Q: What surface of the target does the binder cover?

A: A mostly helical face of a Bdellovibrio HPt domain-containing protein, where a hydrophobic patch lies among polar and positively charged side chains. All structures and outcomes here are model predictions, untested by experiment.

Q: The target's sequence is MEIDSDLVGVSKQLRALSGFDSHAFNHLLEDTTANTVLRILARFCVSLNECIPALERGSISGESEVVWKAAHKLAGSAEMLGFKEFGKRSKDLSWQLKQSEHIGENLEDVTLYVAQARQLAIHLEAVFPNQKRYL

The starting design, a 93-residue minibinder, is RRRRERRERRRELIRELREIIRLLRKFLRSLERGDEDAFYYASEDMADILFDVAYELIKDYFNDPDPEIRRLFRELRRLADEIKRRVRRRRRR

Structure prediction before any mutation:
């Protein structure tokens, strides 16, 4: 059906991403169905797009807590879906900022992370344009 | 025709809920084993995402008399809460 076609197309494009963890993605597919994987991915896209404005506001305001909470939210789900590098950076940044009361010395790392999050969101819109069907 | 479609949708819902339960159980087992990756796969956020997916599937069926749907949703909530509890314990050094 159309669900299987969506998964094939999305999967192909995701596996072509530099640093994508096909093993993690395959593991998820083995545990559940195409429809459920696409629903999980769609929910991750929503979470990512909701977090990006929070990350941007936090980087401008200097509020460490706003940034690390958003990064922590994305870490586990990103790696489960196969975005291993982004997931690891999310976790590392979250821990760094949780240890620090203000962004200050971490601003360069935060700025880079926000750019990475935006690039992932743009890519996911391109490879999964019908994601709203799975919400 | 309309009744057949409703019954078919209910069967699909039950199948999908069982799949999400299976996934949550796998994450919980990983946490119980203490795998290095377990904290990663079974994060609070991942438990929340899986529960939210399940909630959106079931929300129109909350008053459905089918006891299997109600049983599956209770099990989903229990699993998500247990994963979150264990993740919170491990997050504290």
């Amino acid at each position: 059906m159309e669900i299987d076609s969506d998964l094939v197309g999305v999967s192909k494009q995701l596996r072509a991403l530099s640093g994508f963890d096909s093993h993690a993605f395959n593991h998820l597919l083995e545990d559940t169905t195409a429809n459920t994987v696409l629903r999980i991915l769609a929910r991750f896209c929503v979470s990512l797009n909701e977090c990006i404005p929070a990350l941007e506001r936090g980087s401008i305001s200097g509020e460490s807590e706003v940034v690390w909470k958003a990064a922590h939210k994305l870490a586990g789900s990103a790696e489960m879906l196969g975005f291993k590098e982004f997931g690891k950076r999310s976790k590392d940044l979250s821990w760094q900022l949780k240890q620090s009361e203000h962004i200050g010395e971490n601003l360069e790392d935060v700025t880079l992370y926000v750019a990475q999050a935006r690039q992932l969101a743009i890519h996911l819109e391109a490879v999964f344009p019908n994601q709203k069907r799975y919400l | 025709r309309r009744r057949r479609e409703r019954r078919e949708r209910r069967r699909e819902l039950i199948r999908e809920l069982r799949e999400i339960i299976r996934l949550l159980r796998k994450f919980l087992r990983s946490l119980e084993r203490g795998d290095e990756d377990a904290f990663y796969y079974a994060s609070e956020d991942m438990a929340d995402i899986l529960f939210d997916v399940a909630y959106e599937l079931i929300k129109d069926y909350f008053n459905d008399p089918d006891p299997e749907i109600r049983r599956l949703f209770r099990e989903l909530r229990r699993l998500a809460d247990e994963i979150k509890r264990r993740v919170r314990r491990r997050r504290r050094r």

How do they meet?

A: The binder's third helix supplies much of the contact, laying Met46, Ile49, Leu50 and Val53 across a patch that includes target Ile40 and Met80. At the margin, binder Lys26 and Glu56 form salt bridges with target Asp31 and Arg43.

Q: What does L57Y, on the third helix, do?

A: The modelled interface improves. Leucine only rests against target Arg39, whereas tyrosine keeps that contact and hydrogen-bonds to target Asn35 and Thr36 as the pose shifts. A ring with a polar tip seems to suit this edge. The edit is carried forward.

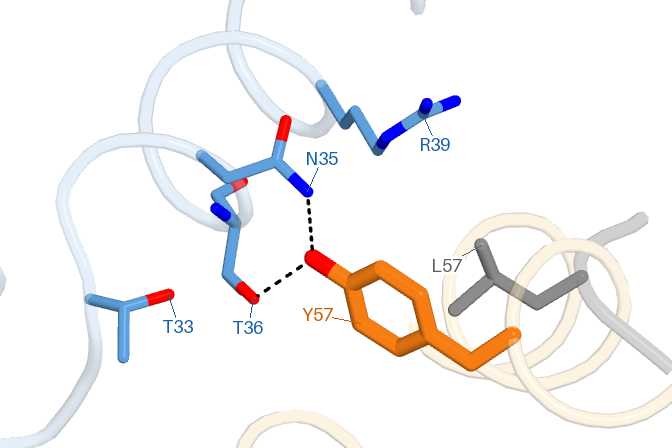
L57Y beside target Asn35, Thr36 and Arg39, with the old side chain gray, the new one orange and target residues blue. The close-ups each come from a single predicted structure, whose polar contacts are dashed; the discussion ignores those that don't recur across predictions.

Q: And Y41D, on the second helix?

A: It underperforms the best design so far in silico. The tyrosine lies against target His72, Ala75 and Lys91, while aspartate offers only a salt bridge to Lys91. An exposed charge pair probably cannot replace the ring's broad coverage, so Tyr41 stays.

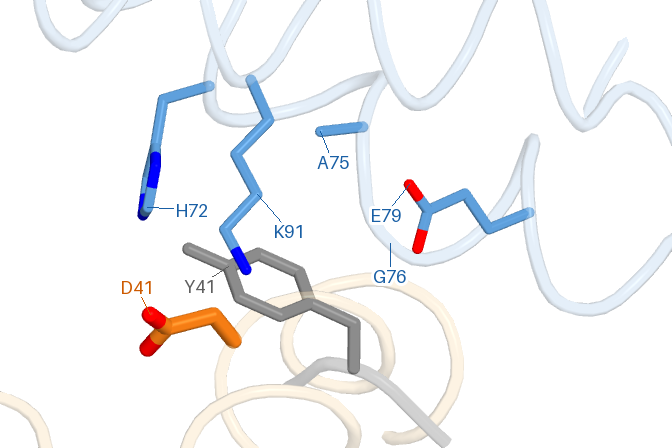
Y41D with target His72, Ala75 and Lys91.

Q: How does E12I+I49V+Y57H fare?

A: The calculation strongly disfavors it, and it is dropped. No reliable pose emerges, so the new contacts are unknown. Binder Glu12 has no stable contact to lose, but Ile49 sits against target Ile40 and Arg43, and Tyr57 supplies hydrogen bonds. Shrinking either could hurt.

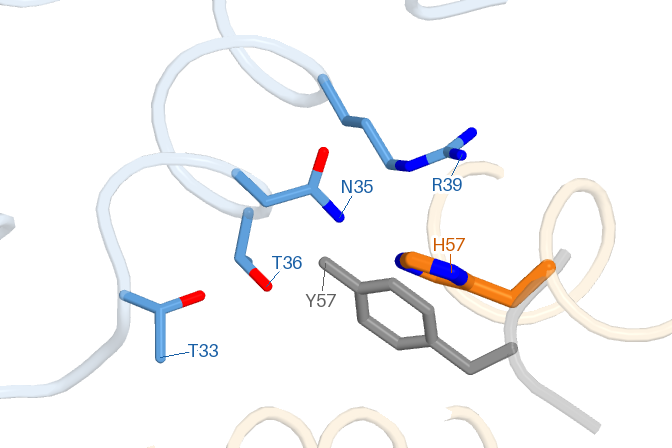
Y57H near target Asn35, Thr36 and Arg39.

Q: What about E16K+D45E+Y57E?

A: This mutant is about level in silico and is not kept. On the first helix, Lys16 loses glutamate's hydrogen bonds to target Thr33 and Thr36. Glu57 gives up tyrosine's bonds but pairs with target Arg39, while Glu45 trades a bond to target Ser77 for a salt bridge to Lys73. Gains and losses may cancel.

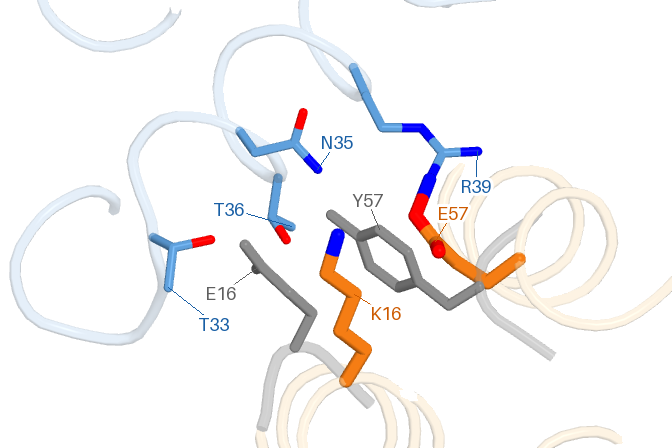
Y57E and E16K with target Thr33, Asn35, Thr36 and Arg39.

Q: What happens with E16Q+D45H?

A: The modelled interface improves greatly. On the third helix, His45 retains aspartate's hydrogen bonds to target Ser47 and Ser77 and its contact with Lys73, and also nestles against both serines. Gln16 lets go of the target threonines. Histidine's snugger fit is a plausible cause, though neither edit is tested alone. Both are carried forward.

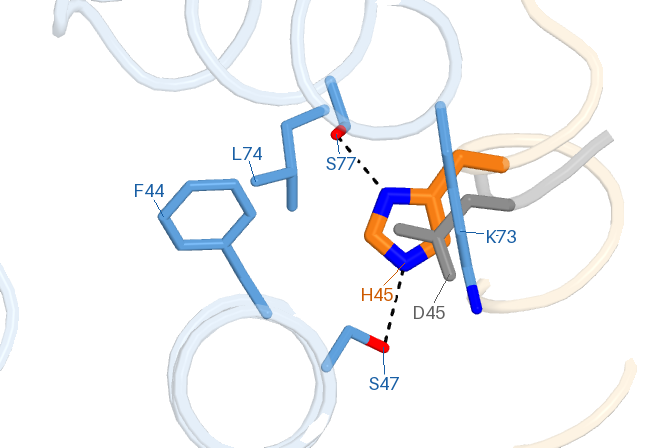
D45H among target Ser47, Lys73 and Ser77.

Q: How does Y40D+S43M+E56D compare?

A: It is expected to be a much weaker binder and is discarded. Asp56 forms a salt bridge with target Arg43, which glutamate now only grazes. Binder positions 40 and 43 have no lasting contact before or after, so the contacts leave the drop unexplained.

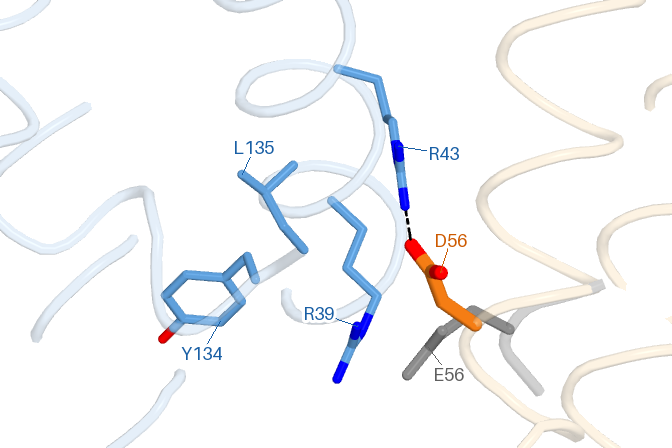
E56D near target Arg39 and Arg43.

Q: What of L50F, midway along the third helix?

A: The modelled interface deteriorates sharply. Leucine touches target Ile40, and phenylalanine reaches both Ile40 and Met80. Despite the extra contact, the rigid ring may be too bulky for this hydrophobic spot. Leu50 stays.

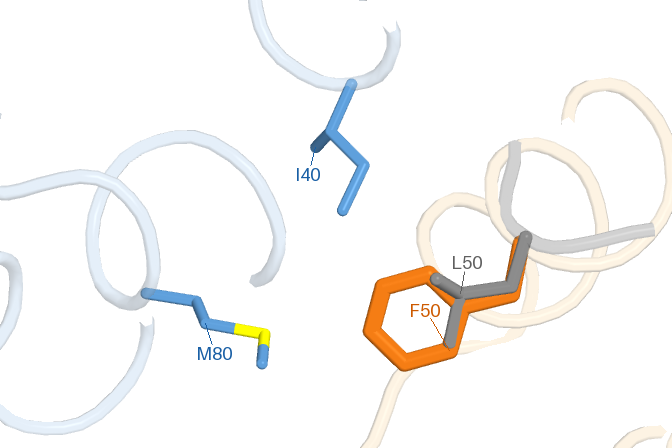
L50F with target Ile40 and Met80.

Q: And I49Y+Y57S?

A: This mutant underperforms badly in silico and is set aside. Tyr49 leaves target Arg43, reaches Ser77 and Met80, and hydrogen-bonds to the backbone of Ile40 and Phe44. Ser57 loses tyrosine's hold on target Asn35, Thr36 and Arg39. The pose moves, perhaps because the center gains bulk while the edge loses an anchor.

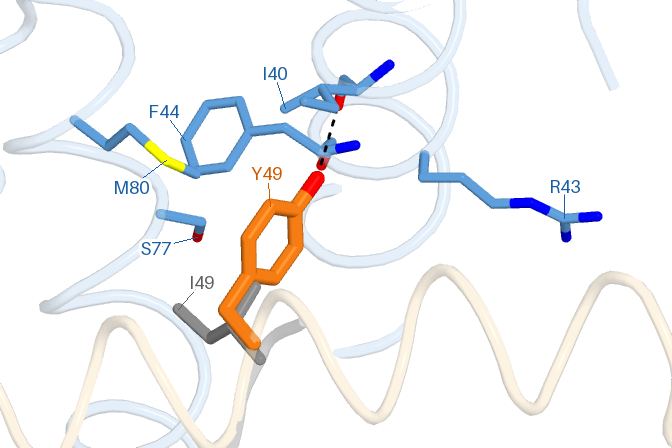
I49Y with target Ile40, Phe44, Ser77 and Met80, the old binder laid onto the new pose.

Q: Where does K26N+F39L+E56I land?

A: It is disfavored by the calculation and dropped. Asn26, on the first helix, cannot keep lysine's salt bridge to target Asp31. Ile56 settles against target Leu135, which glutamate only brushes, and binder position 39 has no regular contact either way. The lost charge pair may outweigh the hydrophobic gain.

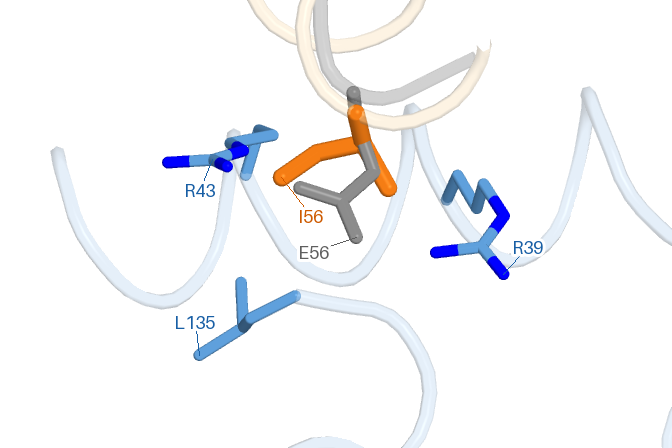
E56I with target Arg39, Arg43 and Leu135.

Q: What does H45Y do?

A: It is expected to be a far weaker binder, so His45 remains. Tyrosine lies against target His72 and Lys73 but loses histidine's hydrogen bonds and packing with Ser47 and Ser77. The longer ring probably cannot fit this small polar site.

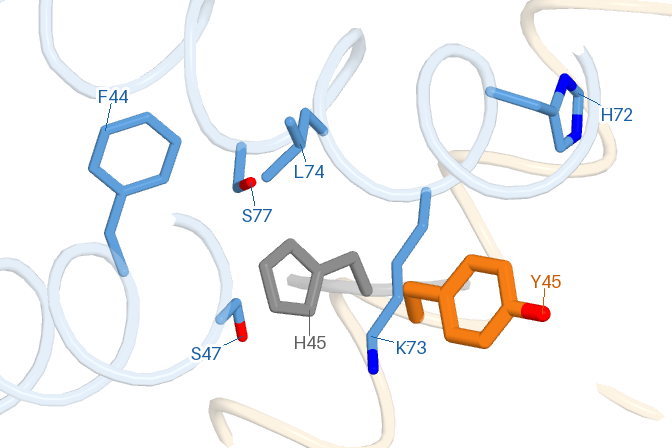
H45Y among target Ser47, His72, Lys73 and Ser77.

Q: How about L23F+Y57F+R91L?

A: The modelled interface deteriorates greatly, and the mutant is rejected. On the first helix, Phe23 exchanges target Thr32 for Leu28 and Met80. On the fourth, Leu91 gains contacts with target His72 and Lys98. Phe57 still meets target Arg39 but lacks the hydroxyl for bonding to Asn35 and Thr36, a plausible cost that cannot be separated from the other edits.

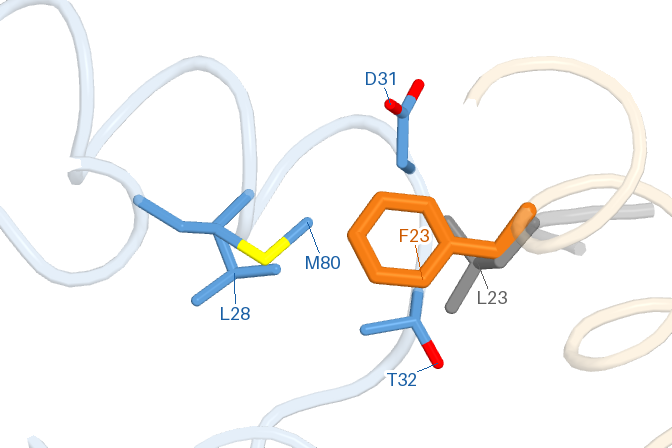
L23F with target Leu28, Asp31, Thr32 and Met80.

Q: And S43P, at the start of the third helix?

A: It outperforms the best design so far in silico and is kept. Neither serine nor proline holds a contact with the target, but the pose shifts. Binder Tyr40 now lies on target Lys91 and Trp95, and Tyr41 makes a backbone hydrogen bond with target Gly76, although His45 loses target Ser77. Proline often suits a helix's first turn and may reposition the preceding residues by restricting the backbone.

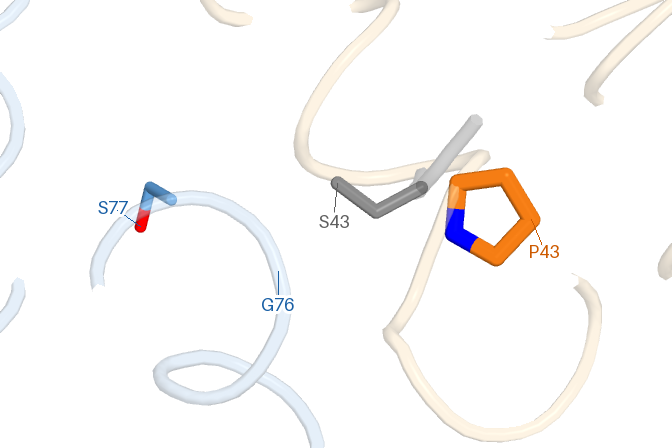
S43P near target Gly76 and Ser77.

Q: What comes of Q16D+E19K+E56Q?

A: The calculation favors it, and all three edits are carried forward. On the first helix, Lys19 keeps glutamate's contact with target Thr32 and adds a hydrogen bond to its backbone, where a carbonyl would suit lysine's amino group. Asp16 remains peripheral, and Gln56 loosens the contact with target Leu135. The new bond may help, but no edit is isolated.

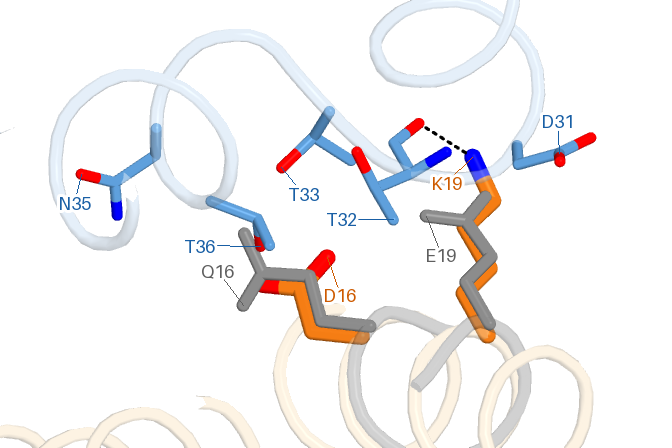
E19K and Q16D beside target Asp31, Thr32 and Thr33.

Q: How does D52S+Y57E do?

A: It is expected to be a weaker binder and is not kept. Ser52, on the third helix, still touches target Arg43 but loses aspartate's salt bridge. Glu57 retains a hydrogen bond to target Thr36 without tyrosine's packing against Asn35 and Arg39. Either loss could contribute.

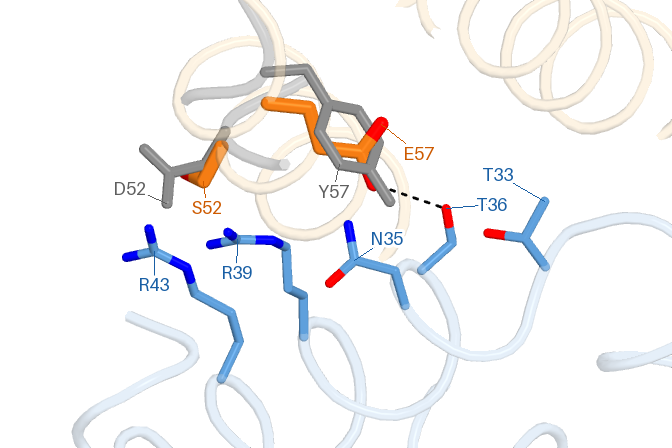
Y57E and D52S with target Asn35, Thr36, Arg39 and Arg43.

Q: What about Y40W, on the second helix?

A: The modelled interface is essentially unchanged in quality. Tryptophan covers target Lys91 and Trp95 as tyrosine does, and extends to Lys98. The smaller ring seems sufficient, so Tyr40 stays.

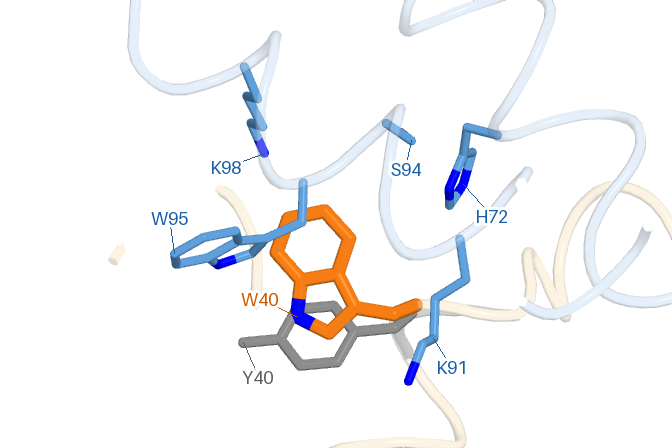
Y40W with target Lys91, Trp95 and Lys98.

Q: And Y41L+M46N+Q56M?

A: This mutant underperforms in silico and is dropped. Leu41 preserves tyrosine's packing but loses its hydrogen bond to target Glu79. Asn46 keeps methionine's neighbors and bonds to the backbone of target Gly76 and Ser77, yet puts a polar group against Met80. Met56, like glutamine, hardly reaches the target. The lost hydroxyl or reduced hydrophobic cover could be responsible.

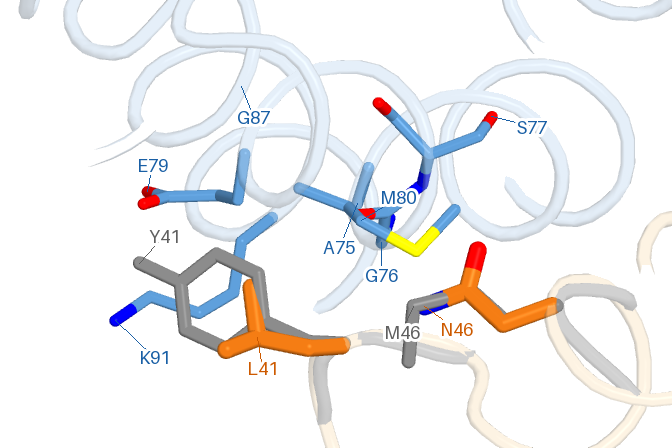
Y41L and M46N with target Gly76, Ser77, Glu79 and Met80.

Q: What is the effect of D52G?

A: The calculation shows no clear preference, and Asp52 stays. Glycine replaces the packing and salt bridge at target Arg43 with a hydrogen bond from its backbone. The bridge thus looks dispensable, hinting that Y57E is the costlier edit in D52S+Y57E, though serine need not behave like glycine.

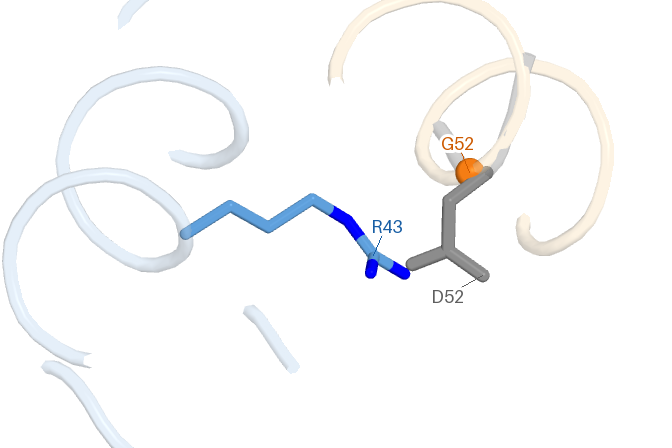
D52G beside target Arg43.

Q: And E5R, early in the first helix?

A: It performs about the same in silico and is not adopted. Neither side chain engages the target, which probably explains why reversing the charge matters so little.

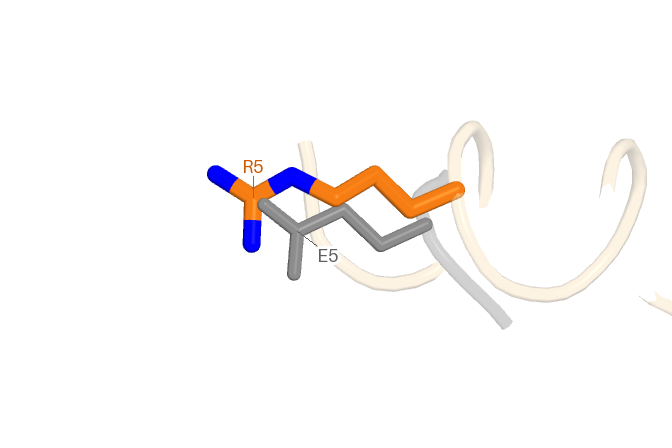
E5R, with no target residue close enough to be drawn.

Q: How does E44L+D60E fare?

A: The modelled interface deteriorates, so neither edit is kept. On the third helix, leucine removes Glu44's hydrogen bond to target His72, while position 60 stays out of contact. Binder Tyr40 and Tyr41 also lose some of their hold, suggesting that Glu44 helps seat this region.

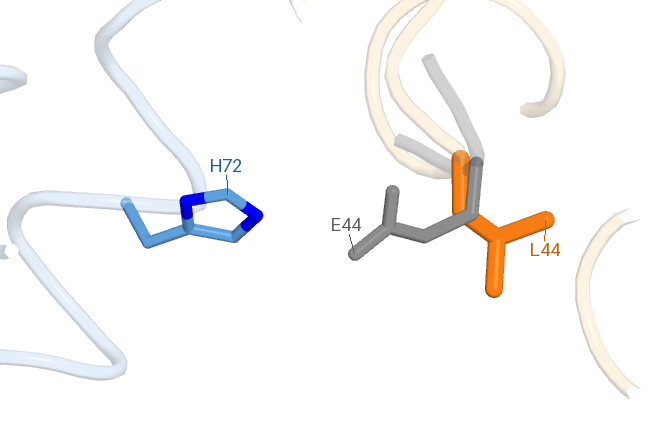
E44L near target His72.

Q: Which design is best overall?

A: The one carrying E16D+E19K+S43P+D45H+E56Q+L57Y. It has a confidently predicted interface and is expected to be a much stronger binder than the start.

Its sequence is RRRRERRERRRELIRDLRKIIRLLRKFLRSLERGDEDAFYYAPEHMADILFDVAYQYIKDYFNDPDPEIRRLFRELRRLADEIKRRVRRRRRR

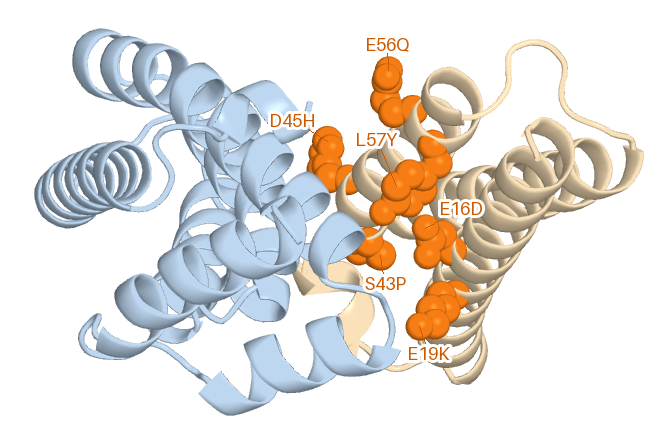
The final complex, with the target pale blue, the binder pale orange and side chains that differ from the start as orange spheres.

Q: What does this target want from a binder?

A: The predictions favor flexible or branched hydrophobic side chains at the center, with binder Met46, Ile49, Leu50 and Val53 covering the area around target Ile40, Arg43 and Met80. At the edges, they favor rings that can also hydrogen-bond: Tyr57 at target Asn35 and Thr36, Tyr41 at target Glu79, and the compact His45 beside target Lys73.

Either tyrosine or tryptophan serves at binder position 40, against target Lys91 and Trp95, and proline at 43 appears to help indirectly. With less certainty, the predictions support Lys19 at target Thr32 and Glu44 at target His72.

They argue against a bulky ring at binder position 50, tyrosine at 45, aspartate at 41 and probably the loss of tyrosine at 57. An added salt bridge or extra contact is not favored in itself, and seems to help only when the side chain also fits.